The target was a YlxR family protein from a Clostridiaceae bacterium.

Target sequence: MCVACKTRKDKSELLRVVLMPDGRTEIDPSGKMPGRGAYVCKDDKCIAQALKANQLQRGLKTQVDADTMDRLKSIEITEEQR

Starting nanobody, numbered sequentially along the chain: QVQLQESGGGLVQAGGSLRLSCAASGTTLSDYNTGWYRQAPGKEREFVATIRPDGVIYYADSVKGRFTISRDNAKNTVYLQMNSLKPEDTAVYYCAVTIYERGRRYKLTLYWGQGTQVTVSS

In silico complex, binder last:
């Protein structure tokens, strides 16, 4: 479920931000890394709303570090497979 | 062009060991999160292990204590040492790297290798 629009979507349509076991936050394009995850649509509107309203922090139950927040503001995600 | 080539897979009896290698070209693995994933027939691809540029390592709970990820920077290669193998470890194992590029937008690209088959017989 996207934390911004509250819509359930396929995991392929969602960007995962994860709280890793050591307390760091990571942007997880695989969707498979270990830890508590929060999801937002791969859409600039949903990402902007989530950042503005601290919706990722609520979903992760922790602060998201400034570097991760800055990366999310302008993020472009691609996946390449052979 | 970024390419990842896995090797070292094969058939092994339960309790046995294998060492997988992932050699990279077109990028420097030590600059990025690099890791291993696996996919069993009919299942979703799952996380196995990752190593960060600073050397911090994460493992899936199902492999902790049995698998060890390591990196040889001189060879631009990441390894997965798999000990105490179980039939449920049977899967195609994929190497992956997450590459970050700064520019007008922050670009994050996930690259995958072709995979190597690991089969653990009971």
């Amino acid at each position: 479920m996207c934390v911004a629009c509250k819509t359930r979507k396929d995991k392929s349509e969602l960007l995962r931000v994860v709280l890793m076991p050591d307390g760091r936050t990571e942007i997880d394009p695989s969707g498979k890394m270990p830890g508590r995850g929060a999801y937002v649509c791969k859409d600039d509107k949903c990402i902007a709303q989530a950042l503005k309203a601290n919706q990722l922090q609520r979903g992760l139950k922790t602060q998201v570090d400034a570097d991760t927040m800055d990366r999310l503001k302008s993020i472009e995600i691609t996946e390449e497979q052979r | 062009q970024v390419q990842l080539q896995e090797s070292g897979g094969g058939l092994v009896q339960a309790g046995g060991s294998l060492r997988l290698s992932c050699a990279a070209s077109g990028t420097t693995l030590s600059d990025y999160n690099t890791g291993w994933y696996r996919q069993a027939p009919g299942k979703e691809r799952e996380f196995v292990a990752t190593i960060r540029p600073d050397g911090v390592i994460y493992y899936a709970d199902s492999v902790k204590g049995r698998f060890t990820i390591s990196r040889d920077n001189a060879k631009n290669t990441v390894y997965l040492q798999m000990n105490s193998l179980k039939p449920e470890d049977t899967a195609v194992y994929y190497c992956a790297v997450t590459i970050y590029e700064r520019g007008r937008r922050y670009k994050l690209t996930l690259y995958w290798g072709q995979g190597t088959q690991v089969t653990v017989s009971s």

Every structure and every effect on binding reported here came from computation, not experiment.

The first variant combined N33K in CDR1 with R52L in CDR2. The binder's Asn33 only grazed target Glu26, while its Arg52 formed a salt bridge with Glu26 and lay against target Arg24 despite their like charges. With both replacements introduced, predicted affinity fell relative to the parent, the best design so far. No reliable bound structure emerged. Leucine could not have kept the salt bridge, but either change may have been responsible.

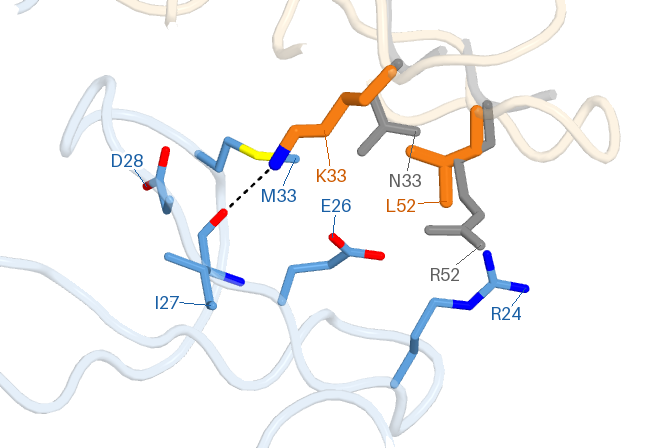
N33K and R52L near target Arg24 and Glu26, with old side chains in gray, new ones in orange and target residues in blue. Only one of the repeated predictions is pictured each time, with dashes for its possible hydrogen bonds; the text follows the consensus of the predictions, so the two can differ.

T98L changed a CDR3 threonine that rested against Pro29 in a target loop. It yielded a binder predicted to grip the target far less firmly than the parent. The model could not place this variant with confidence, possibly because the longer leucine did not fit beside the proline.

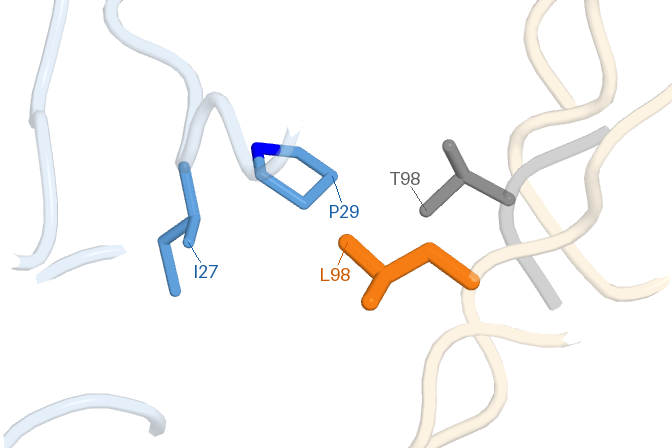
T98L beside target Ile27 and Pro29.

Y106W enlarged an aromatic residue in CDR3. The binder's Tyr106 hydrogen-bonded to target Arg71, lay against Arg71 and Ile75, and made backbone hydrogen bonds with Ser74 and Glu76. When tryptophan went in, predicted affinity rose sharply, and this variant became the parent. Trp106 kept the packing and backbone bonds, but its side chain now hydrogen-bonded to target Asp70. The indole probably suited this helix by offering both an NH for the carboxylate and a broad face for the arginine. Nearby, binder Tyr100 gained contact with Arg71 and binder Arg102 bonded to Ser74, although binder Leu110 lost backbone bonds to target Thr78 and Glu80.

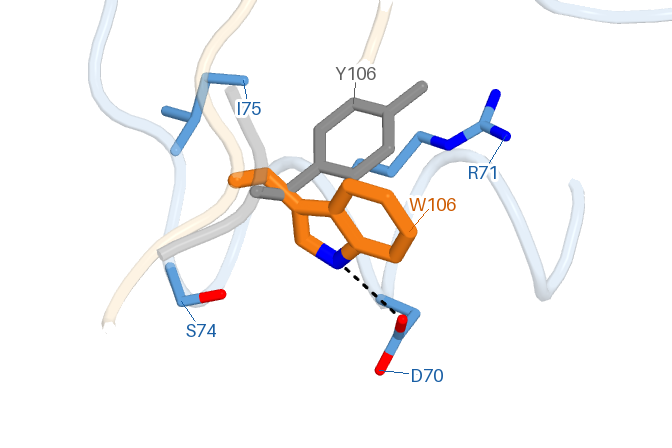
Y106W with target Asp70, Arg71, Ser74 and Ile75.

R105N replaced the neighboring CDR3 arginine, which formed a salt bridge with target Asp44, hydrogen-bonded to the backbone of Ile75 and leaned on Glu76. With asparagine in place, modelled binding was weaker than for the parent. Asn105 touched only target Ser74, and contacts shifted around binder residues 109 to 111. A short, neutral amide apparently could not stand in for a long, charged side chain that engaged several partners at once.

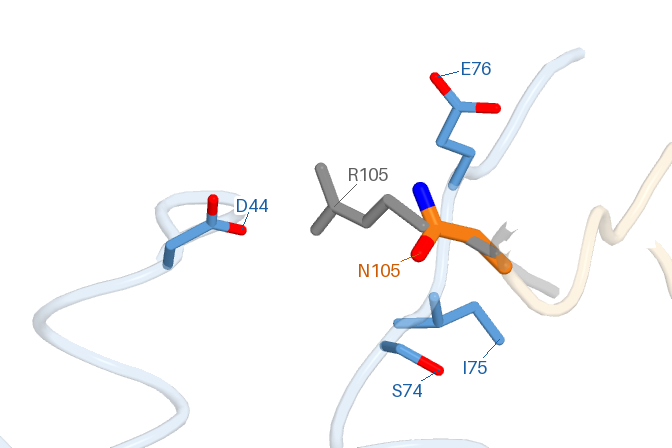
R105N with target Asp44, Ser74, Ile75 and Glu76.

R52N changed only the CDR2 arginine that paired with target Glu26 and lay along Arg24. Relative to the parent, it seemed to disfavor complex formation in the model. Asn52 just brushed Arg24, and the binder's framework lost two contacts, from Tyr37 to target Ser30 and from Phe47 to target Met33. The salt bridge and packing were probably worth more than any relief from having two positive charges close together.

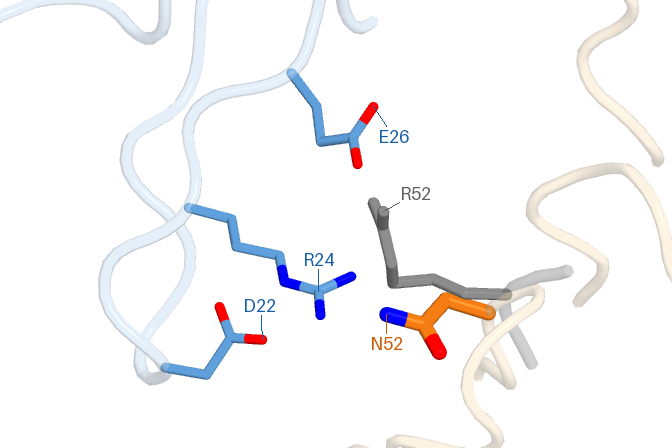
R52N near target Asp22, Arg24 and Glu26.

Y100F and Y111H were tried together in CDR3, where the binder's Tyr100 contacted target Arg71 and its Tyr111 contacted target Gln81. With the pair introduced, computed affinity rose, and both were carried forward. Phe100 touched target Ile27 as well as Arg71, while His111 had no persistent partner in this model. Binder Leu108 lost its contact with Ile27, and binder Trp112 its hydrogen bond to target Glu80. A ring without a hydroxyl may have suited the partly nonpolar site at position 100, but this variant could not apportion the credit.

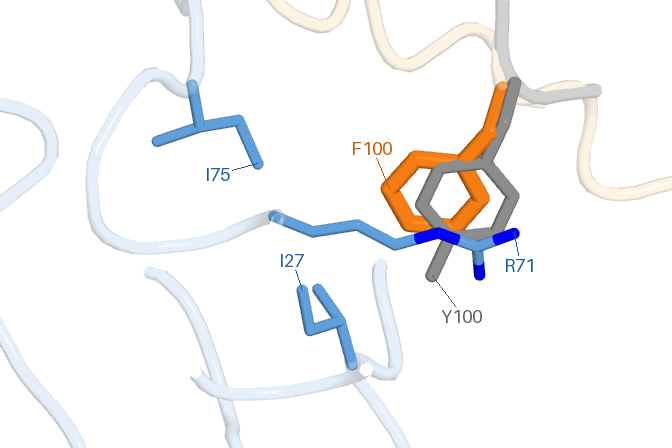
Y100F with target Ile27, Arg71 and Ile75.

T109S removed a methyl group from a CDR3 residue that had no stable target contact in the parent. The resulting binder was predicted to hold the target more firmly, and it became the new parent. Ser109 made only glancing contact with target Thr78, too little to explain the gain.

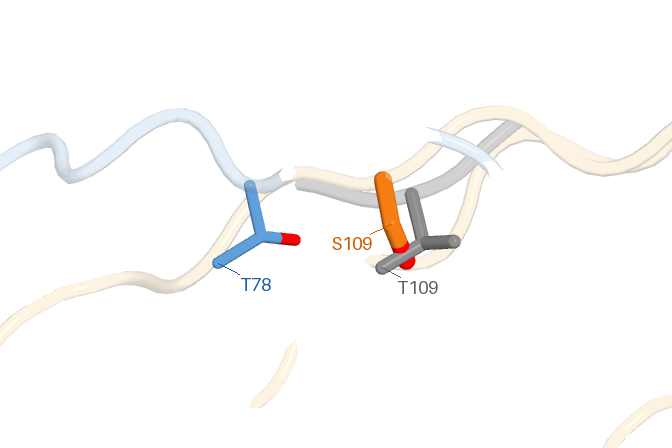
T109S beside target Thr78.

The next variant paired R52E with L110S. The first reversed the charge of the binder arginine facing target Glu26 and Arg24, and the second replaced a CDR3 leucine that covered target Pro29 and Ser30. When both were put into the binder, predicted affinity dropped steeply, and no dependable pose was found. Glutamate might have been repelled by Glu26, and serine offered little nonpolar surface to Pro29, but the two effects could not be separated.

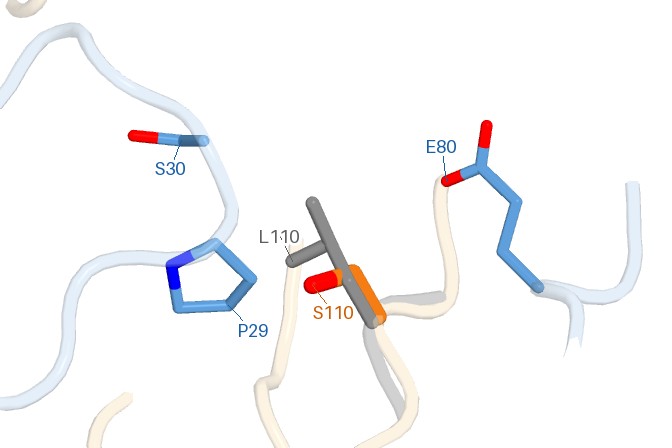
L110S near target Pro29, Ser30 and Glu80, with the variant laid onto the parent's pose.

W106Y restored the original tyrosine in place of the binder tryptophan that bonded to target Asp70 and lay against Arg71. With tyrosine back, computed binding was weaker than for the parent. Tyr106 still touched Arg71 and kept the backbone bonds to target Ser74 and Glu76, but made no bond to Asp70. This supported the idea that the indole's hydrogen bond, perhaps along with its larger surface, gave tryptophan its advantage.

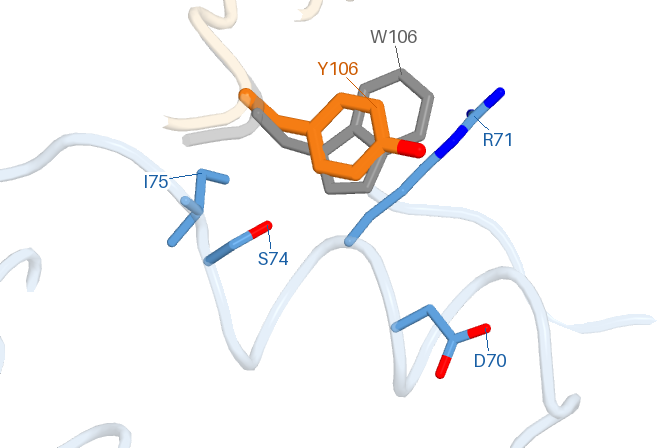
W106Y with target Asp70, Arg71, Ser74 and Ile75.

D54W and Y58F altered CDR2. The binder's Asp54 formed a salt bridge with target Arg24, and its Tyr58 rested on target Met20 and Asp22, hydrogen-bonding to the latter. Relative to the parent, the pair appeared to make the modelled complex less favorable. Trp54 found no lasting partner, while Phe58 kept the packing and added target Pro21 but lacked the hydrogen bond. Binder Arg52 also lost its packing against Arg24, and binder Tyr37 its bond to target Ser30. New contacts with target Lys32 and Met33 apparently did not make up for these losses, though neither replacement was tested alone.

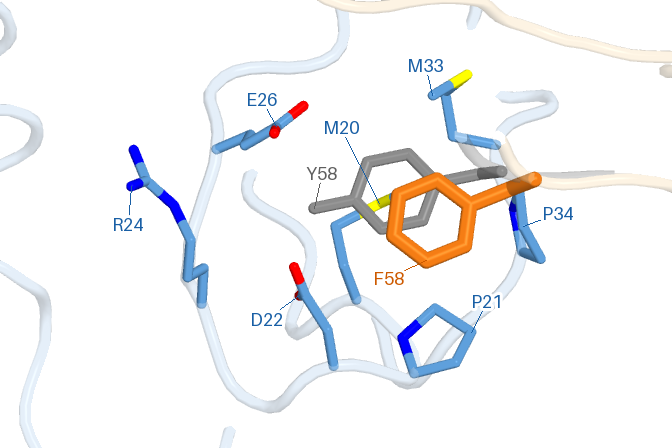
Y58F near target Met20, Pro21, Asp22 and Arg24.

T50R put a long, charged side chain where a small CDR2 threonine lightly touched target Met33. With it introduced, the binder's predicted affinity fell sharply. The complex could not be modelled with confidence, so the cause was uncertain, but there may have been no room for arginine beside the nonpolar methionine.

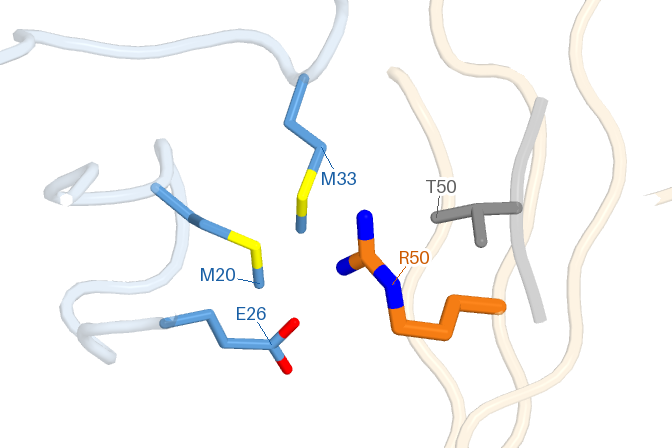
T50R near target Met20, Glu26 and Met33.

F100I exchanged the binder ring that contacted target Ile27 and Arg71 for a branched aliphatic group. It yielded a binder expected to grip the target about as firmly as the parent, which was retained. Ile100 kept the contact with Arg71 but not Ile27, while binder Trp106 gained contact with target Ile75. The position seemed not to need an aromatic ring, provided the side chain was bulky and nonpolar.

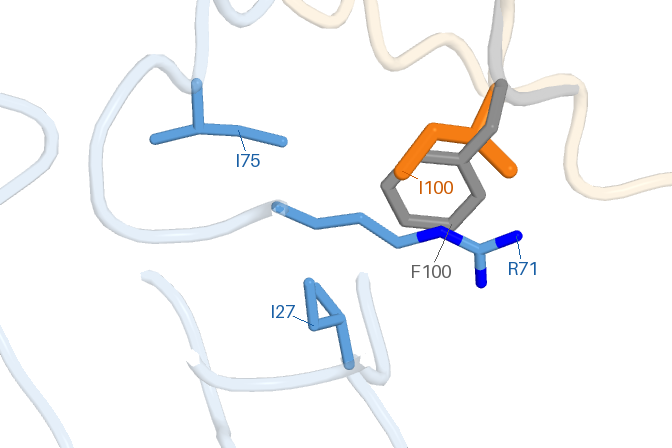
F100I with target Ile27, Arg71 and Ile75.

F100Y was combined with R105K. The binder's Phe100 lay against target Ile27 and Arg71, while its Arg105 paired with target Asp44, touched Glu76 and hydrogen-bonded to the backbone of Ser74 and Ile75. When both replacements went in, computed affinity fell a long way. Tyr100 kept the same partners, and Lys105 retained the salt bridge and touched Ser74 and Glu76, but the hydrogen bonds to the backbone disappeared. Lysine preserved the charge without arginine's spread of hydrogen-bond donors, which may have mattered, although the added hydroxyl at position 100 could also have contributed.

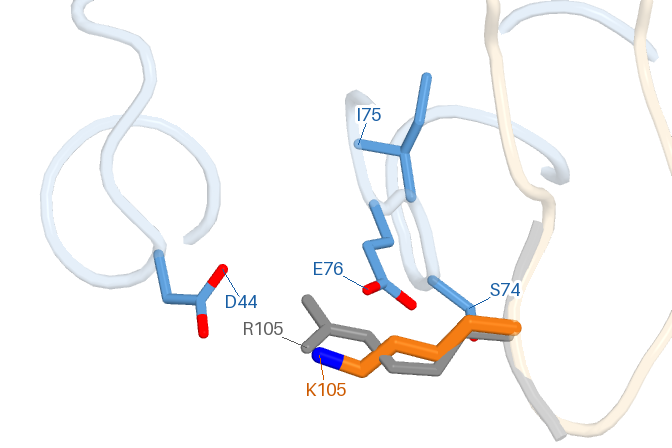
R105K with target Asp44, Ser74, Ile75 and Glu76.

F100N and S109Q placed amides at two CDR3 positions, where Phe100 contacted target Ile27 and Arg71 and Ser109 skimmed target Thr78. With these in place, predicted binding was much weaker than for the parent, and no credible pose emerged. Losing nonpolar bulk at position 100 was a plausible cause, but an effect of the longer glutamine could not be excluded.

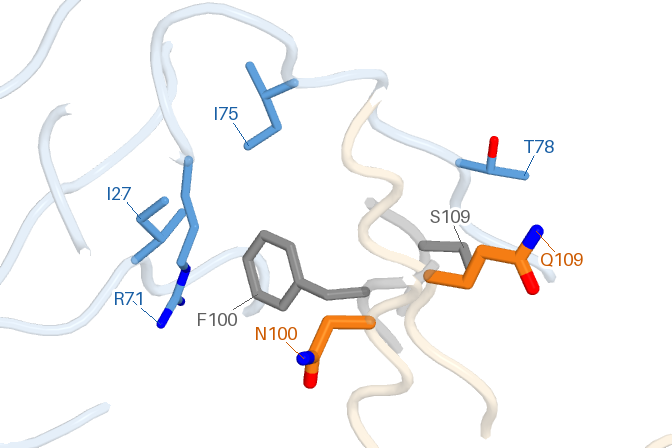
F100N and S109Q with target Ile27, Arg71, Ile75 and Thr78.

R105K was then paired with W106Y, changing the adjacent binder residues that bonded through their side chains to target Asp44, the Ser74 and Ile75 backbone, and Asp70. Relative to the parent, the combination seemed to strongly disfavor complex formation in the model. All of those bonds vanished, as did the one from binder Arg102 to target Ser74, although packing and the backbone bonds of residue 106 remained. The predicted loss exceeded that of W106Y alone, suggesting that lysine added a cost of its own.

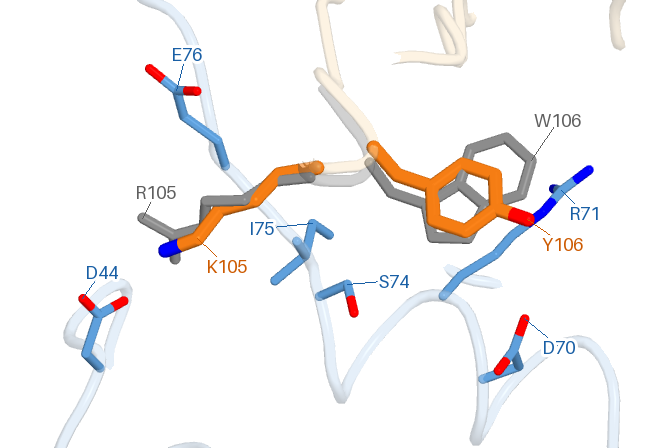
R105K and W106Y with target Asp44, Asp70, Arg71, Ser74 and Glu76.

L110V shortened the CDR3 leucine that covered target Pro29 and Ser30. With valine introduced, modelled affinity dropped sharply. Val110 reached only Pro29, and the binder's framework residue Tyr37 lost both its hydrogen bond to Ser30 and its contact with target Lys32. Nonpolar character alone was apparently insufficient, and leucine's reach may have helped seat this target loop against the framework.

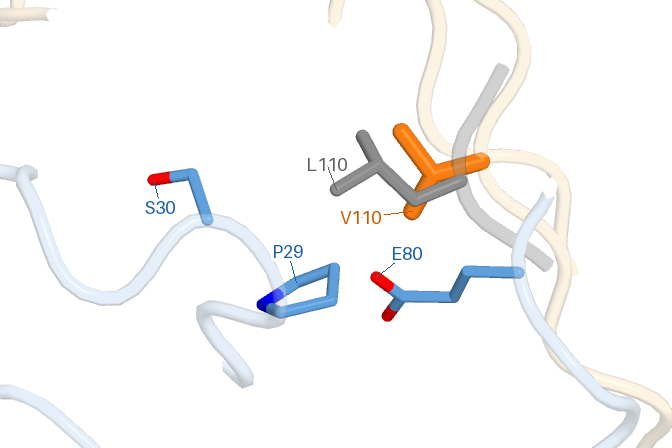
L110V near target Pro29, Ser30 and Glu80.

R52G removed the CDR2 side chain that paired with target Glu26 and lay against Arg24. This gave a binder predicted to hold the target less firmly than the parent. Gly52 made no sustained contact, and binder Tyr37 lost its bond to target Ser30, although binder Tyr58 picked up target Pro21. As with asparagine, the missing salt bridge and packing were the likely cause.

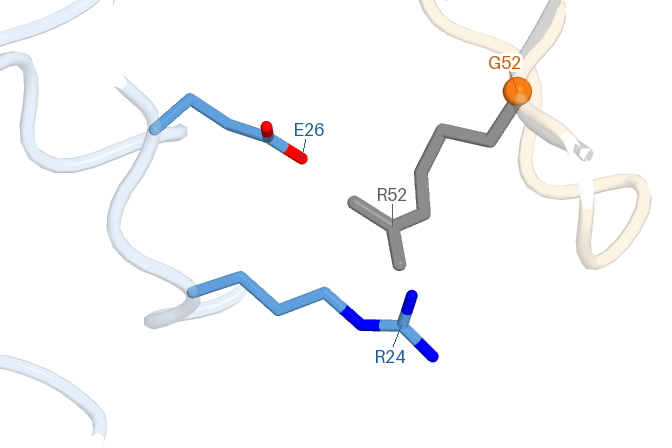
R52G near target Arg24 and Glu26.

F100A cut the binder side chain touching target Ile27 and Arg71 down to a methyl group. When alanine was put in, predicted affinity fell steeply. Ala100 scarcely reached Arg71, and binder Leu108 traded its contact with target Pro29 for one with Ile27. Since isoleucine had been tolerated, the likely problem was too little bulk to fill the site.

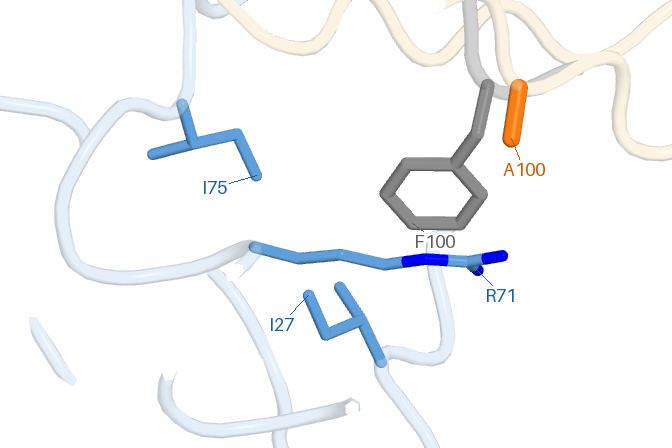
F100A with target Ile27, Arg71 and Ile75.

F100Y, on its own, returned a hydroxyl to the binder ring lying against target Ile27 and Arg71. With it in place, computed binding was weaker than for the parent. Tyr100 kept both contacts, and binder Tyr58 and Trp106 gained contacts with target Pro21 and Ile75, respectively, so the contacts did not explain the decline. The hydroxyl may have been partly buried without a partner. The result suggested that Y100F had contributed to the earlier gain with Y111H, and that R105K had deepened the loss when paired with F100Y.

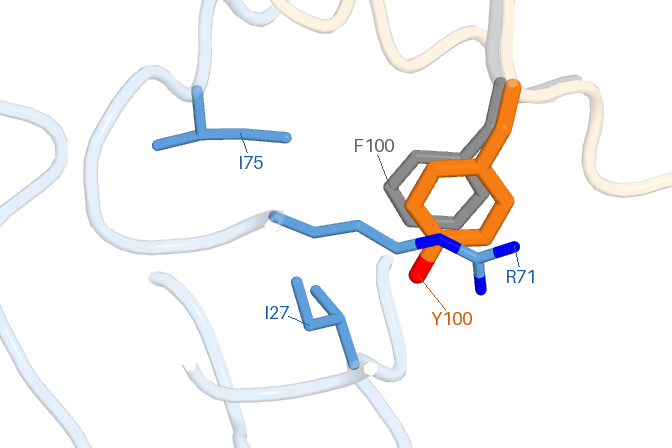
F100Y with target Ile27, Arg71 and Ile75.

The best design overall carried Y100F, Y106W, T109S and Y111H, all in CDR3. Its interface was modelled with confidence, and it was predicted to bind far more strongly than the starting nanobody.

Its sequence was: QVQLQESGGGLVQAGGSLRLSCAASGTTLSDYNTGWYRQAPGKEREFVATIRPDGVIYYADSVKGRFTISRDNAKNTVYLQMNSLKPEDTAVYYCAVTIFERGRRWKLSLHWGQGTQVTVSS

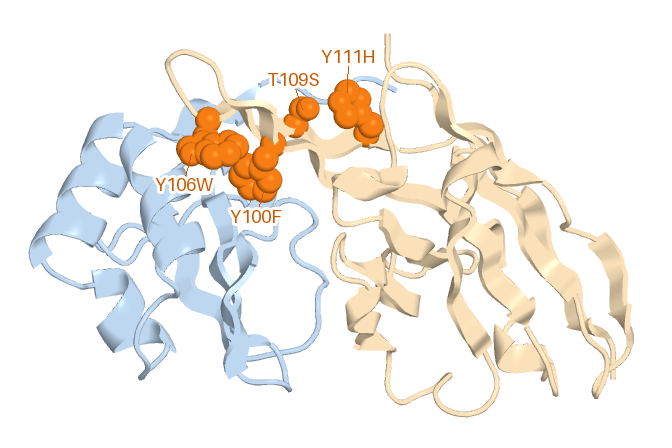
The whole final complex, with the target in pale blue, the binder in pale orange and the side chains that differ from the start as orange spheres.

For this target, the predictions favored a CDR3 whose residues 106 and 108 made backbone hydrogen bonds with target Ser74, Glu76 and Thr78, supported by well-matched side chains. They favored tryptophan at binder position 106 for target Asp70 and Arg71, arginine at 105 for Asp44 and the nearby backbone, and a bulky nonpolar residue at 100, either phenylalanine or isoleucine, against Arg71. At the target's Pro29 loop, they preferred the compact threonine at binder position 98 and the full length of leucine at 110. Serine was favored at 109 for unclear reasons, while histidine at 111 was never assessed alone.

Outside CDR3, the predictions favored keeping binder Arg52 opposite target Glu26 and, less certainly, Asp54 opposite Arg24 and Tyr58 at Asp22. The binder's framework residues Tyr37, Glu44 and Phe47 met the target from Ser30 to Pro34 but were never varied. The changes to avoid, as modelled, were larger side chains at binder positions 50 and 98, small or polar ones at 100, shorter ones at 110, and replacements that gave up the salt bridges or hydrogen bonds of Arg52, Arg105 and Trp106.